# Designing an antibody Fv against a Pseudomonas integrase

Target, Pseudomonas integrase: MALVGRRDGRNFDYGRQLSYAGPQALKDMFGGGHYGTVRAHCDRWLVFVKWCRSEEGPGVNDTRKIERQVLTNYVAHLRCLVERGGLAISTAQNRLSSVNRTIAVLPQPQLLADL

Starting Fv, numbered sequentially along each chain: VH: QVQLVQSGAEVKKPGSSVKVSCKASGYSVTSHFMNWVRQAPGQGLEWMGEIFFGNGDTYYNEKFKAKATITADKSTSTAYMELSSLRSEDTAVYYCARDLIDNPGALDYWGQGTTVTVSS VL: DIQMTQSPSSLSASVGDRVTITCRASQDIFFSLNWYQQKPGKAPKLLIYYTDRLQSGVPSRFSGSGSGTDFTFTISSLQPEDIATYFCQQDAKSPYTFGGGTKVEIK

Predicted starting complex, target first:
Amino acid sequence: MALVGRRDGRNFDYGRQLSYAGPQALKDMFGGGHYGTVRAHCDRWLVFVKWCRSEEGPGVNDTRKIERQVLTNYVAHLRCLVERGGLAISTAQNRLSSVNRTIAVLPQPQLLADL
Amino acid sequence: QVQLVQSGAEVKKPGSSVKVSCKASGYSVTSHFMNWVRQAPGQGLEWMGEIFFGNGDTYYNEKFKAKATITADKSTSTAYMELSSLRSEDTAVYYCARDLIDNPGALDYWGQGTTVTVSS
Amino acid sequence: DIQMTQSPSSLSASVGDRVTITCRASQDIFFSLNWYQQKPGKAPKLLIYYTDRLQSGVPSRFSGSGSGTDFTFTISSLQPEDIATYFCQQDAKSPYTFGGGTKVEIK
Repeated sequence: MALVGRRDGRNFDYGRQLSYAGPQALKDMFGGGHYGTVRAHCDRWLVFVKWCRSEEGPGVNDTRKIERQVLTNYVAHLRCLVERGGLAISTAQNRLSSVNRTIAVLPQPQLLADL
Repeated sequence: QVQLVQSGAEVKKPGSSVKVSCKASGYSVTSHFMNWVRQAPGQGLEWMGEIFFGNGDTYYNEKFKAKATITADKSTSTAYMELSSLRSEDTAVYYCARDLIDNPGALDYWGQGTTVTVSS
Repeated sequence: DIQMTQSPSSLSASVGDRVTITCRASQDIFFSLNWYQQKPGKAPKLLIYYTDRLQSGVPSRFSGSGSGTDFTFTISSLQPEDIATYFCQQDAKSPYTFGGGTKVEIK
């Protein structure tokens, strides 16, 4: 599976908007149906999108701007919430798992430096 | 409180253009899309497009892509929609509406609407 | 584009009645379905988003359910102030699209 959506006929045409692209990619990854599982992943993805758009986040709403640092900062954000008692560790783990699954099928800027 | 205030009603001749404004207040505009939705007399609602204030990214309903130009000025918290080459079928109420931040695409606050009348 | 077919187009009911409106999508929209209320001369008001999530400040007599292509909006006990036109709207795929509306009246 490609880590970045490709335009050569794979799961690549979800658009640039995070809140739209993530749910589309998740639905395709499960091949239709599986609504309870897909809904749970979408819900957690949208929590991440809310953080991305917030003033405390990176101010990002474009799939192509999700760089490694954005994900690293999200992990730190979740860790901070857990340490302060505002979030259960299991919830933080589920949120990160859902974000990772969604990122795996979205266009990503991992080719920024084709070194 | 969240408030979206639109510019006043317009009466236009066919072939002219109009620019509708939508000034937002009571929230941080840079984290939200502003959407434009039209409603022709006695008819339903049509989504025309949206713009993200944070970076100006703009998405259009293809049906309106040649008709409408959506812009935003985050320094004044104001979104704009310009309609070109007006025809009588462009007569409608035009709404701006912001998205719900944790469910973009759901429109939680709406402007009062701007009536554009194109005389035939 | 995803077509949203709403039924009925209008209905008449008594105060206290249970009112049900259906919305069908031409493609699988998962849970990406919202409901709006519009009173004459006013902008639409969001009632329910993501199928069944009640917007802040909306009375609990309003509810939504469904998934995939078939969705239902319910008013458990119709009130006089609920006279309005109700619209469903999908946000699964651009362009976002609305149902044709259901006009609800009191007998």

All structures and outcomes here are computed predictions, with no experimental check.

## Step 1

Should I prioritize heavy-chain F33R + light-chain Y50H?

Result: No; predicted binding falls sharply.

In the parent sequence, heavy-chain F33 (CDR-H1) lies against target Q17, R53 and N61, while light-chain Y50 (CDR-L2) packs and hydrogen-bonds with target R39. The variant has no reliable pose. An arginine beside target R53 may be repelled, and histidine offers R39 a smaller ring.

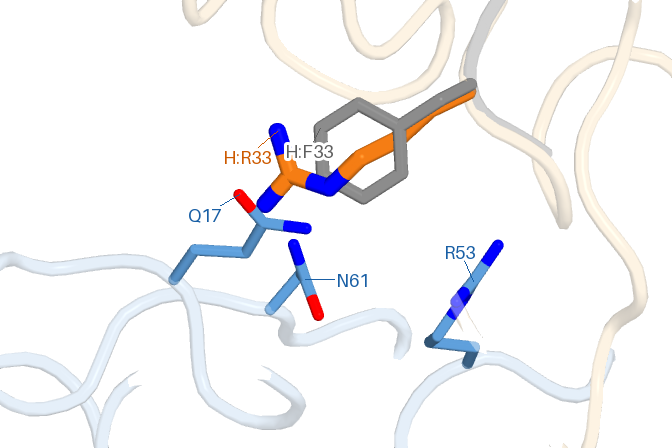
Heavy-chain F33R laid onto the earlier pose near target Q17, R53 and N61, with the old side chain gray, the new orange and target residues blue. Here and below, any dashes link polar atoms that lie close in one sampled model; only those that persist from model to model count as bonds in the text.

## Step 2

If light-chain D28S + D28's partner mutation Y50R were the only differences from the parent sequence, would binding stay the same?

Result: No, it is predicted to decrease greatly.

Light-chain D28 (CDR-L1) hydrogen-bonds with target K27 and Y35. Serine removes its negative charge, while Y50R puts a positive one beside target R39. Either could explain why no convincing complex emerges.

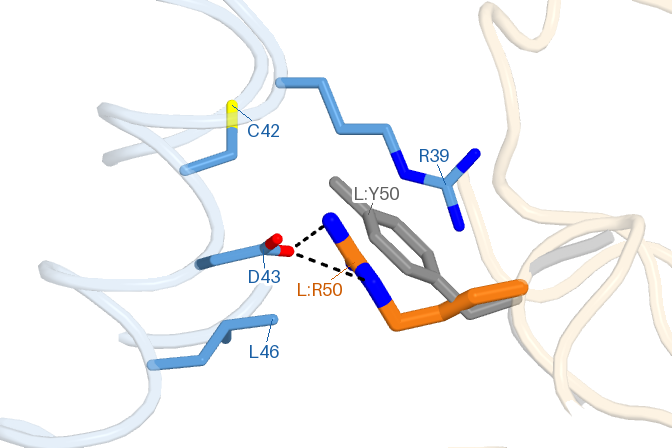
Light-chain Y50R with target R39, C42, D43 and L46.

## Step 3

If the parent sequence acquires light-chain D52Y + S94V, which way does binding move?

Result: Steeply downward, the prediction says.

Light-chain D52 (CDR-L2) forms a salt bridge with target R39, whereas light-chain S94 (CDR-L3) only grazes target Y20. The new pose is uncertain, but removing the charge pair is the likelier cause.

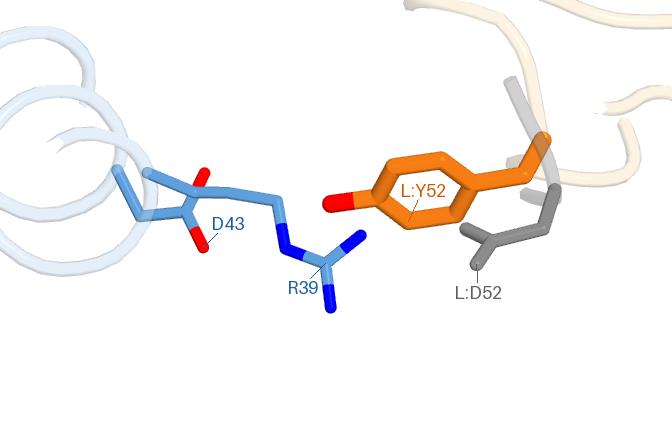
Light-chain D52Y with target R39 and D43.

## Step 4

Is heavy-chain F33S + I101A favourable or unfavourable for binding?

Result: Favourable in the prediction; this becomes the parent sequence.

Heavy-chain S33 only brushes target R53 and N61. In CDR-H3, A101 trades isoleucine's packing on target K50 for a backbone hydrogen bond to target R53. Heavy-chain S31 loses one bond to that arginine, but heavy-chain T30 bonds to target E55 and heavy-chain F52 reaches target G59 and V60. Smaller side chains may let the loops settle better, though neither mutation is tested alone.

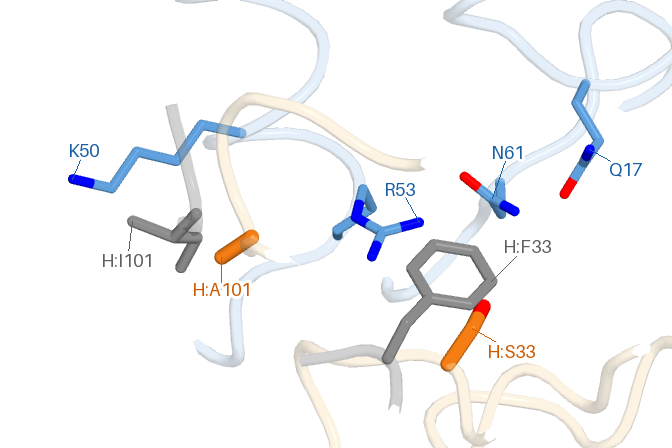
Heavy-chain F33S + I101A with target Q17, K50, R53 and N61.

## Step 5

True or false: would heavy-chain S31Y + N55D favour binding?

Result: False; predicted binding is much weaker.

Heavy-chain S31 (CDR-H1) bonds to the backbone of target R53; tyrosine also contacts that residue and adds target S54 and E55. Heavy-chain D55 (CDR-H2) turns a glancing contact into a salt bridge with target K65 and a bond to target N61. However, heavy-chain S28 and T30 lose their bonds to target E55, and heavy-chain Y59 its bond to target D62. The new contacts may cost more than they contribute.

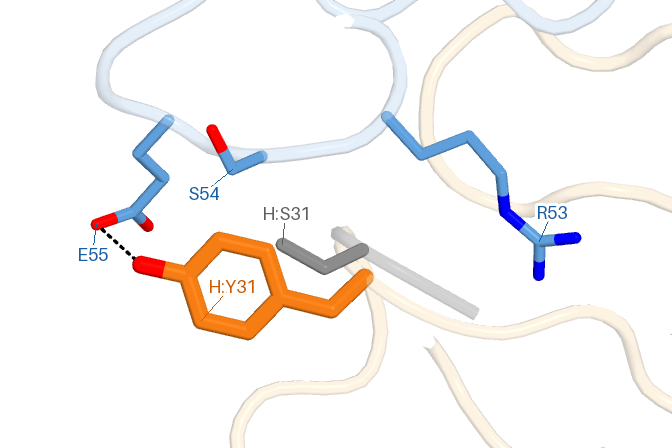
Heavy-chain S31Y with target R53, S54 and E55.

## Step 6

Should I prioritize heavy-chain D99W + light-chain R53D?

Result: No; expected binding drops heavily.

Both mutations remove salt bridges: heavy-chain D99 (CDR-H3) with target R53, and light-chain R53 (CDR-L2) with target D43. No dependable pose remains. Light-chain D53 could relieve repulsion from target R39, but would probably repel target D43 instead.

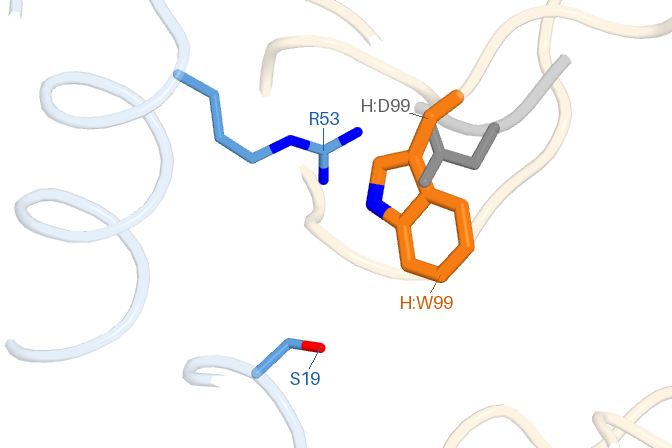
Heavy-chain D99W with target S19 and R53.

## Step 7

With heavy-chain F52E + P104T as the only differences, would binding stay the same?

Result: No, the computed decrease is large.

Heavy-chain F52 (CDR-H2) covers target R53 and G59 through N61; heavy-chain P104 (CDR-H3) rests on target S19, V49 and R53. Their replacements hydrogen-bond to target N61 and S19, respectively. The pose shifts, and heavy-chain D57 loses its salt bridge to target K65. Polar contacts seem a poor substitute for the rings' packing.

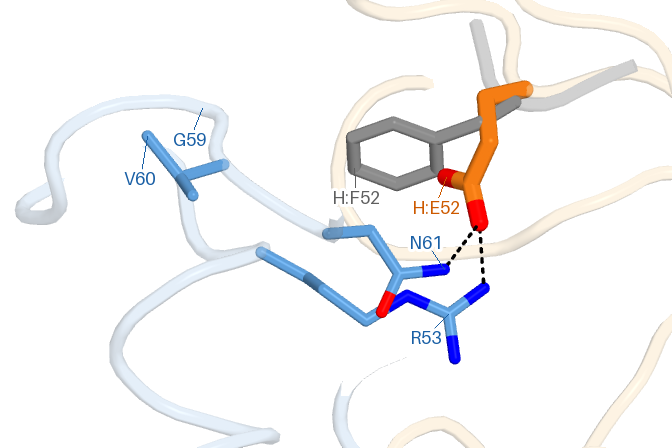
Heavy-chain F52E with target R53, G59, V60 and N61.

## Step 8

If the parent sequence acquires heavy-chain S33R + I51A, where does binding go?

Result: Far downward in the model.

The variant finds no trustworthy pose. As in step 1, arginine at heavy-chain position 33 may crowd or repel target R53. Heavy-chain I51 (CDR-H2) has no stable target contact, but shrinking it could unsettle its loop.

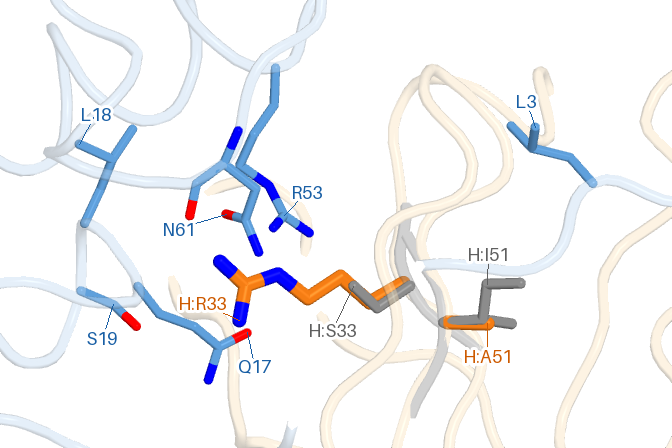
Heavy-chain S33R + I51A laid onto the earlier pose near target Q17, S19, R53 and N61.

## Step 9

Is heavy-chain D57W + light-chain D52T favourable or unfavourable?

Result: Strongly unfavourable for predicted binding.

Heavy-chain D57 (CDR-H2) sits near the like-charged target D62, but also pairs with target K65. Tryptophan cannot keep that salt bridge, nor threonine the one from light-chain D52 to target R39. With the pose unresolved, the lost charges are only a plausible explanation.

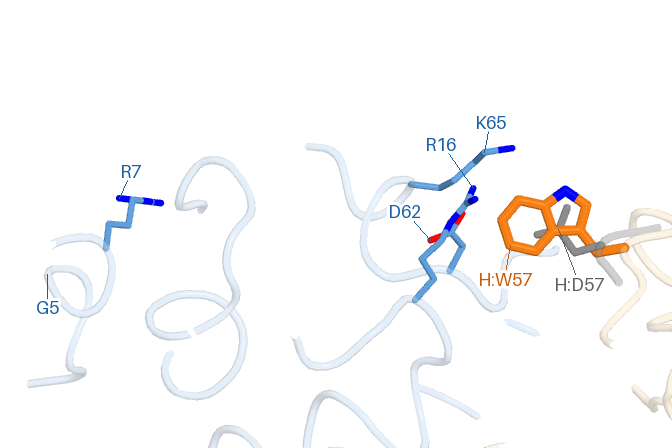
Heavy-chain D57W with target R16, D62 and K65.

## Step 10

True or false: would heavy-chain N103Q + light-chain A92F favour binding?

Result: True, as modelled; both mutations enter the parent sequence.

Light-chain A92 (CDR-L3) merely skims target Y20. Phenylalanine lies along helical target residues P23, Q24 and K27, with a backbone hydrogen bond to Q24. Heavy-chain position 103 (CDR-H3) stays in faint contact with target L46, while nearby contacts rearrange: heavy-chain A101 swaps its bond to target R53 for packing on target K50. The added aromatic surface is the likelier contributor, although it is not isolated.

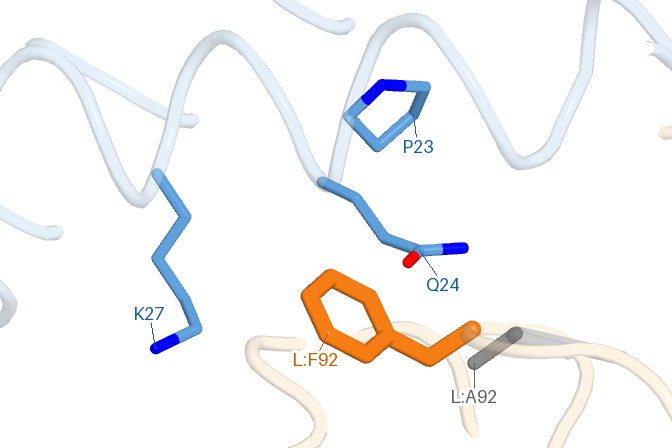
Light-chain A92F with target P23, Q24 and K27.

## Step 11

Should I prioritize heavy-chain S28K + light-chain F31W?

Result: No; predicted binding falls.

Heavy-chain K28 (CDR-H1) replaces a hydrogen bond to target E55 with a salt bridge. Light-chain F31 (CDR-L1) packs against target Y35 and R39; tryptophan instead meets target H34, V38 and R39. The pose moves, gaining heavy-chain bonds to target R53, but light-chain F30 loses target Y35 and R39. The larger ring may displace its neighbour.

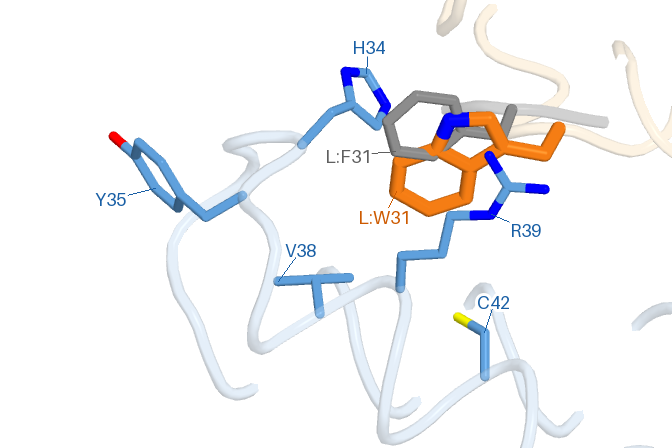
Light-chain F31W with target H34, Y35, V38 and R39.

## Step 12

With heavy-chain G54R + L100N as the only differences, would binding stay the same?

Result: No, it is predicted to increase, and both mutations are carried forward.

Heavy-chain G54 (CDR-H2) hardly reaches target G59. Arginine packs against it and hydrogen-bonds to the backbone of target S54 and G57. Heavy-chain L100N (CDR-H3) gives up a marginal contact with target R53. A long side chain reaching this target loop may help, but either mutation could contribute.

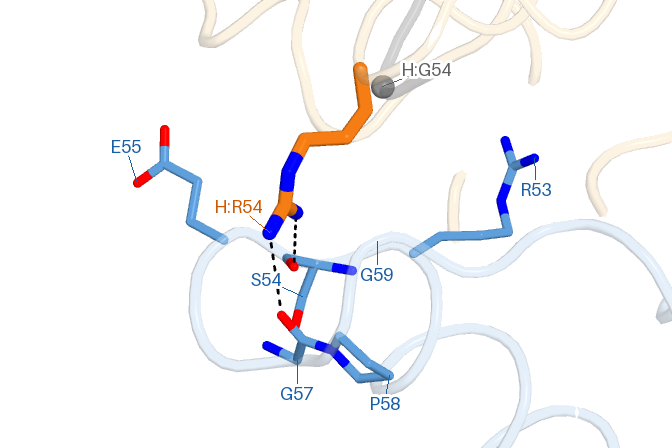
Heavy-chain G54R with target S54, G57 and G59.

## Step 13

If the parent sequence acquires heavy-chain R54K + light-chain Y96M, which way does binding move?

Result: Probably nowhere; the prediction stays flat, and the parent sequence is kept.

Heavy-chain K54 still packs on target G59 but lacks arginine's hydrogen bonds. Light-chain M96 (CDR-L3) touches target Y20 more lightly than tyrosine does. This suggests that reach matters more than those bonds at heavy-chain position 54.

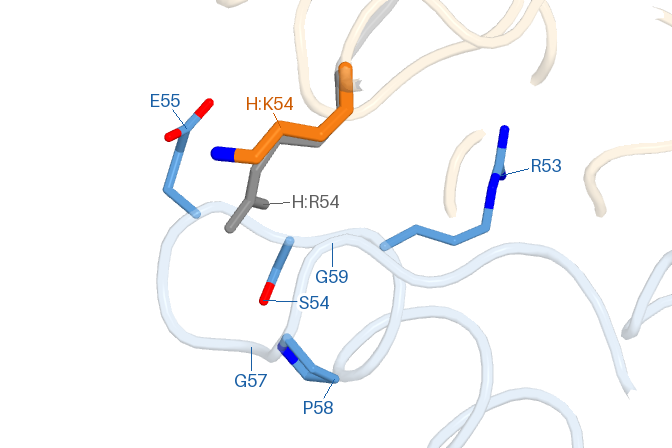
Heavy-chain R54K with target S54, G57 and G59.

## Step 14

Is heavy-chain T58W + Y59D favourable or unfavourable?

Result: Neither; predicted binding is about level, so neither mutation is adopted.

In CDR-H2, heavy-chain T58 grazes target R16, whereas tryptophan engages target R6 and G9 through F12. Heavy-chain Y59D exchanges contacts with target R16, Q17 and N61 for target F12 and Y20. Gains and losses may cancel, but the contacts alone do not explain the tie.

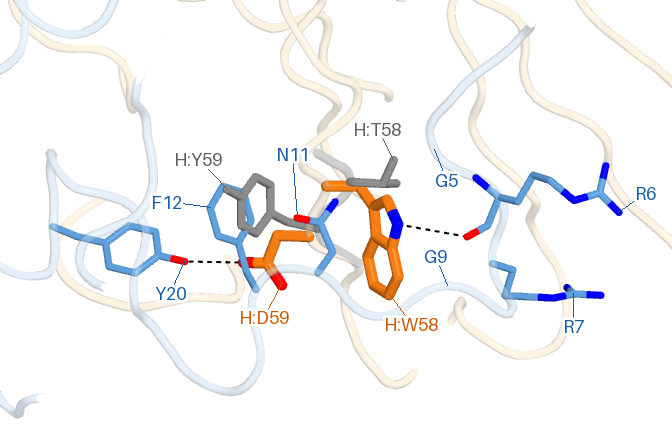
Heavy-chain T58W + Y59D, with the old binder laid onto the new pose, near target R6, G9, F12 and Y20.

## What this target wants from a binder

The best design comes from step 12 and is predicted to bind far better than the start. It carries heavy-chain F33S + G54R + L100N + I101A + N103Q and light-chain A92F.

Final sequence: VH: QVQLVQSGAEVKKPGSSVKVSCKASGYSVTSHSMNWVRQAPGQGLEWMGEIFFRNGDTYYNEKFKAKATITADKSTSTAYMELSSLRSEDTAVYYCARDNADQPGALDYWGQGTTVTVSS VL: DIQMTQSPSSLSASVGDRVTITCRASQDIFFSLNWYQQKPGKAPKLLIYYTDRLQSGVPSRFSGSGSGTDFTFTISSLQPEDIATYFCQQDFKSPYTFGGGTKVEIK

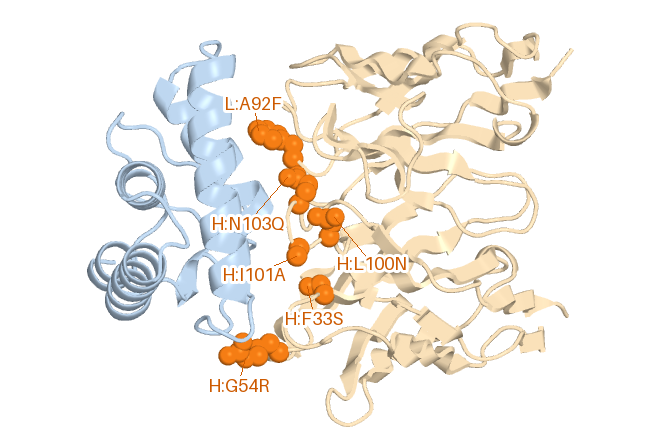
The final complex, with the target pale blue, the binder pale orange and side chains that differ from the start as orange spheres.

Mutations come in pairs, so single-position lessons are inferences. The predictions favour keeping complementary charges: heavy-chain D99 and D57 against target R53 and K65, and light-chain D28, D52 and R53 against target K27, R39 and D43.

They also favour rings for packing: light-chain F30, F31 and Y50 around target Y35 and R39, light-chain F92 along target P23, Q24 and K27, and heavy-chain F52 and P104 against target R53. Small side chains appear to suit heavy-chain positions 33 and 101, and a long basic one suits heavy-chain position 54.

The predictions argue against placing arginine at heavy-chain position 33 or light-chain position 50, removing salt bridges, and adding bulk that disturbs neighbouring contacts.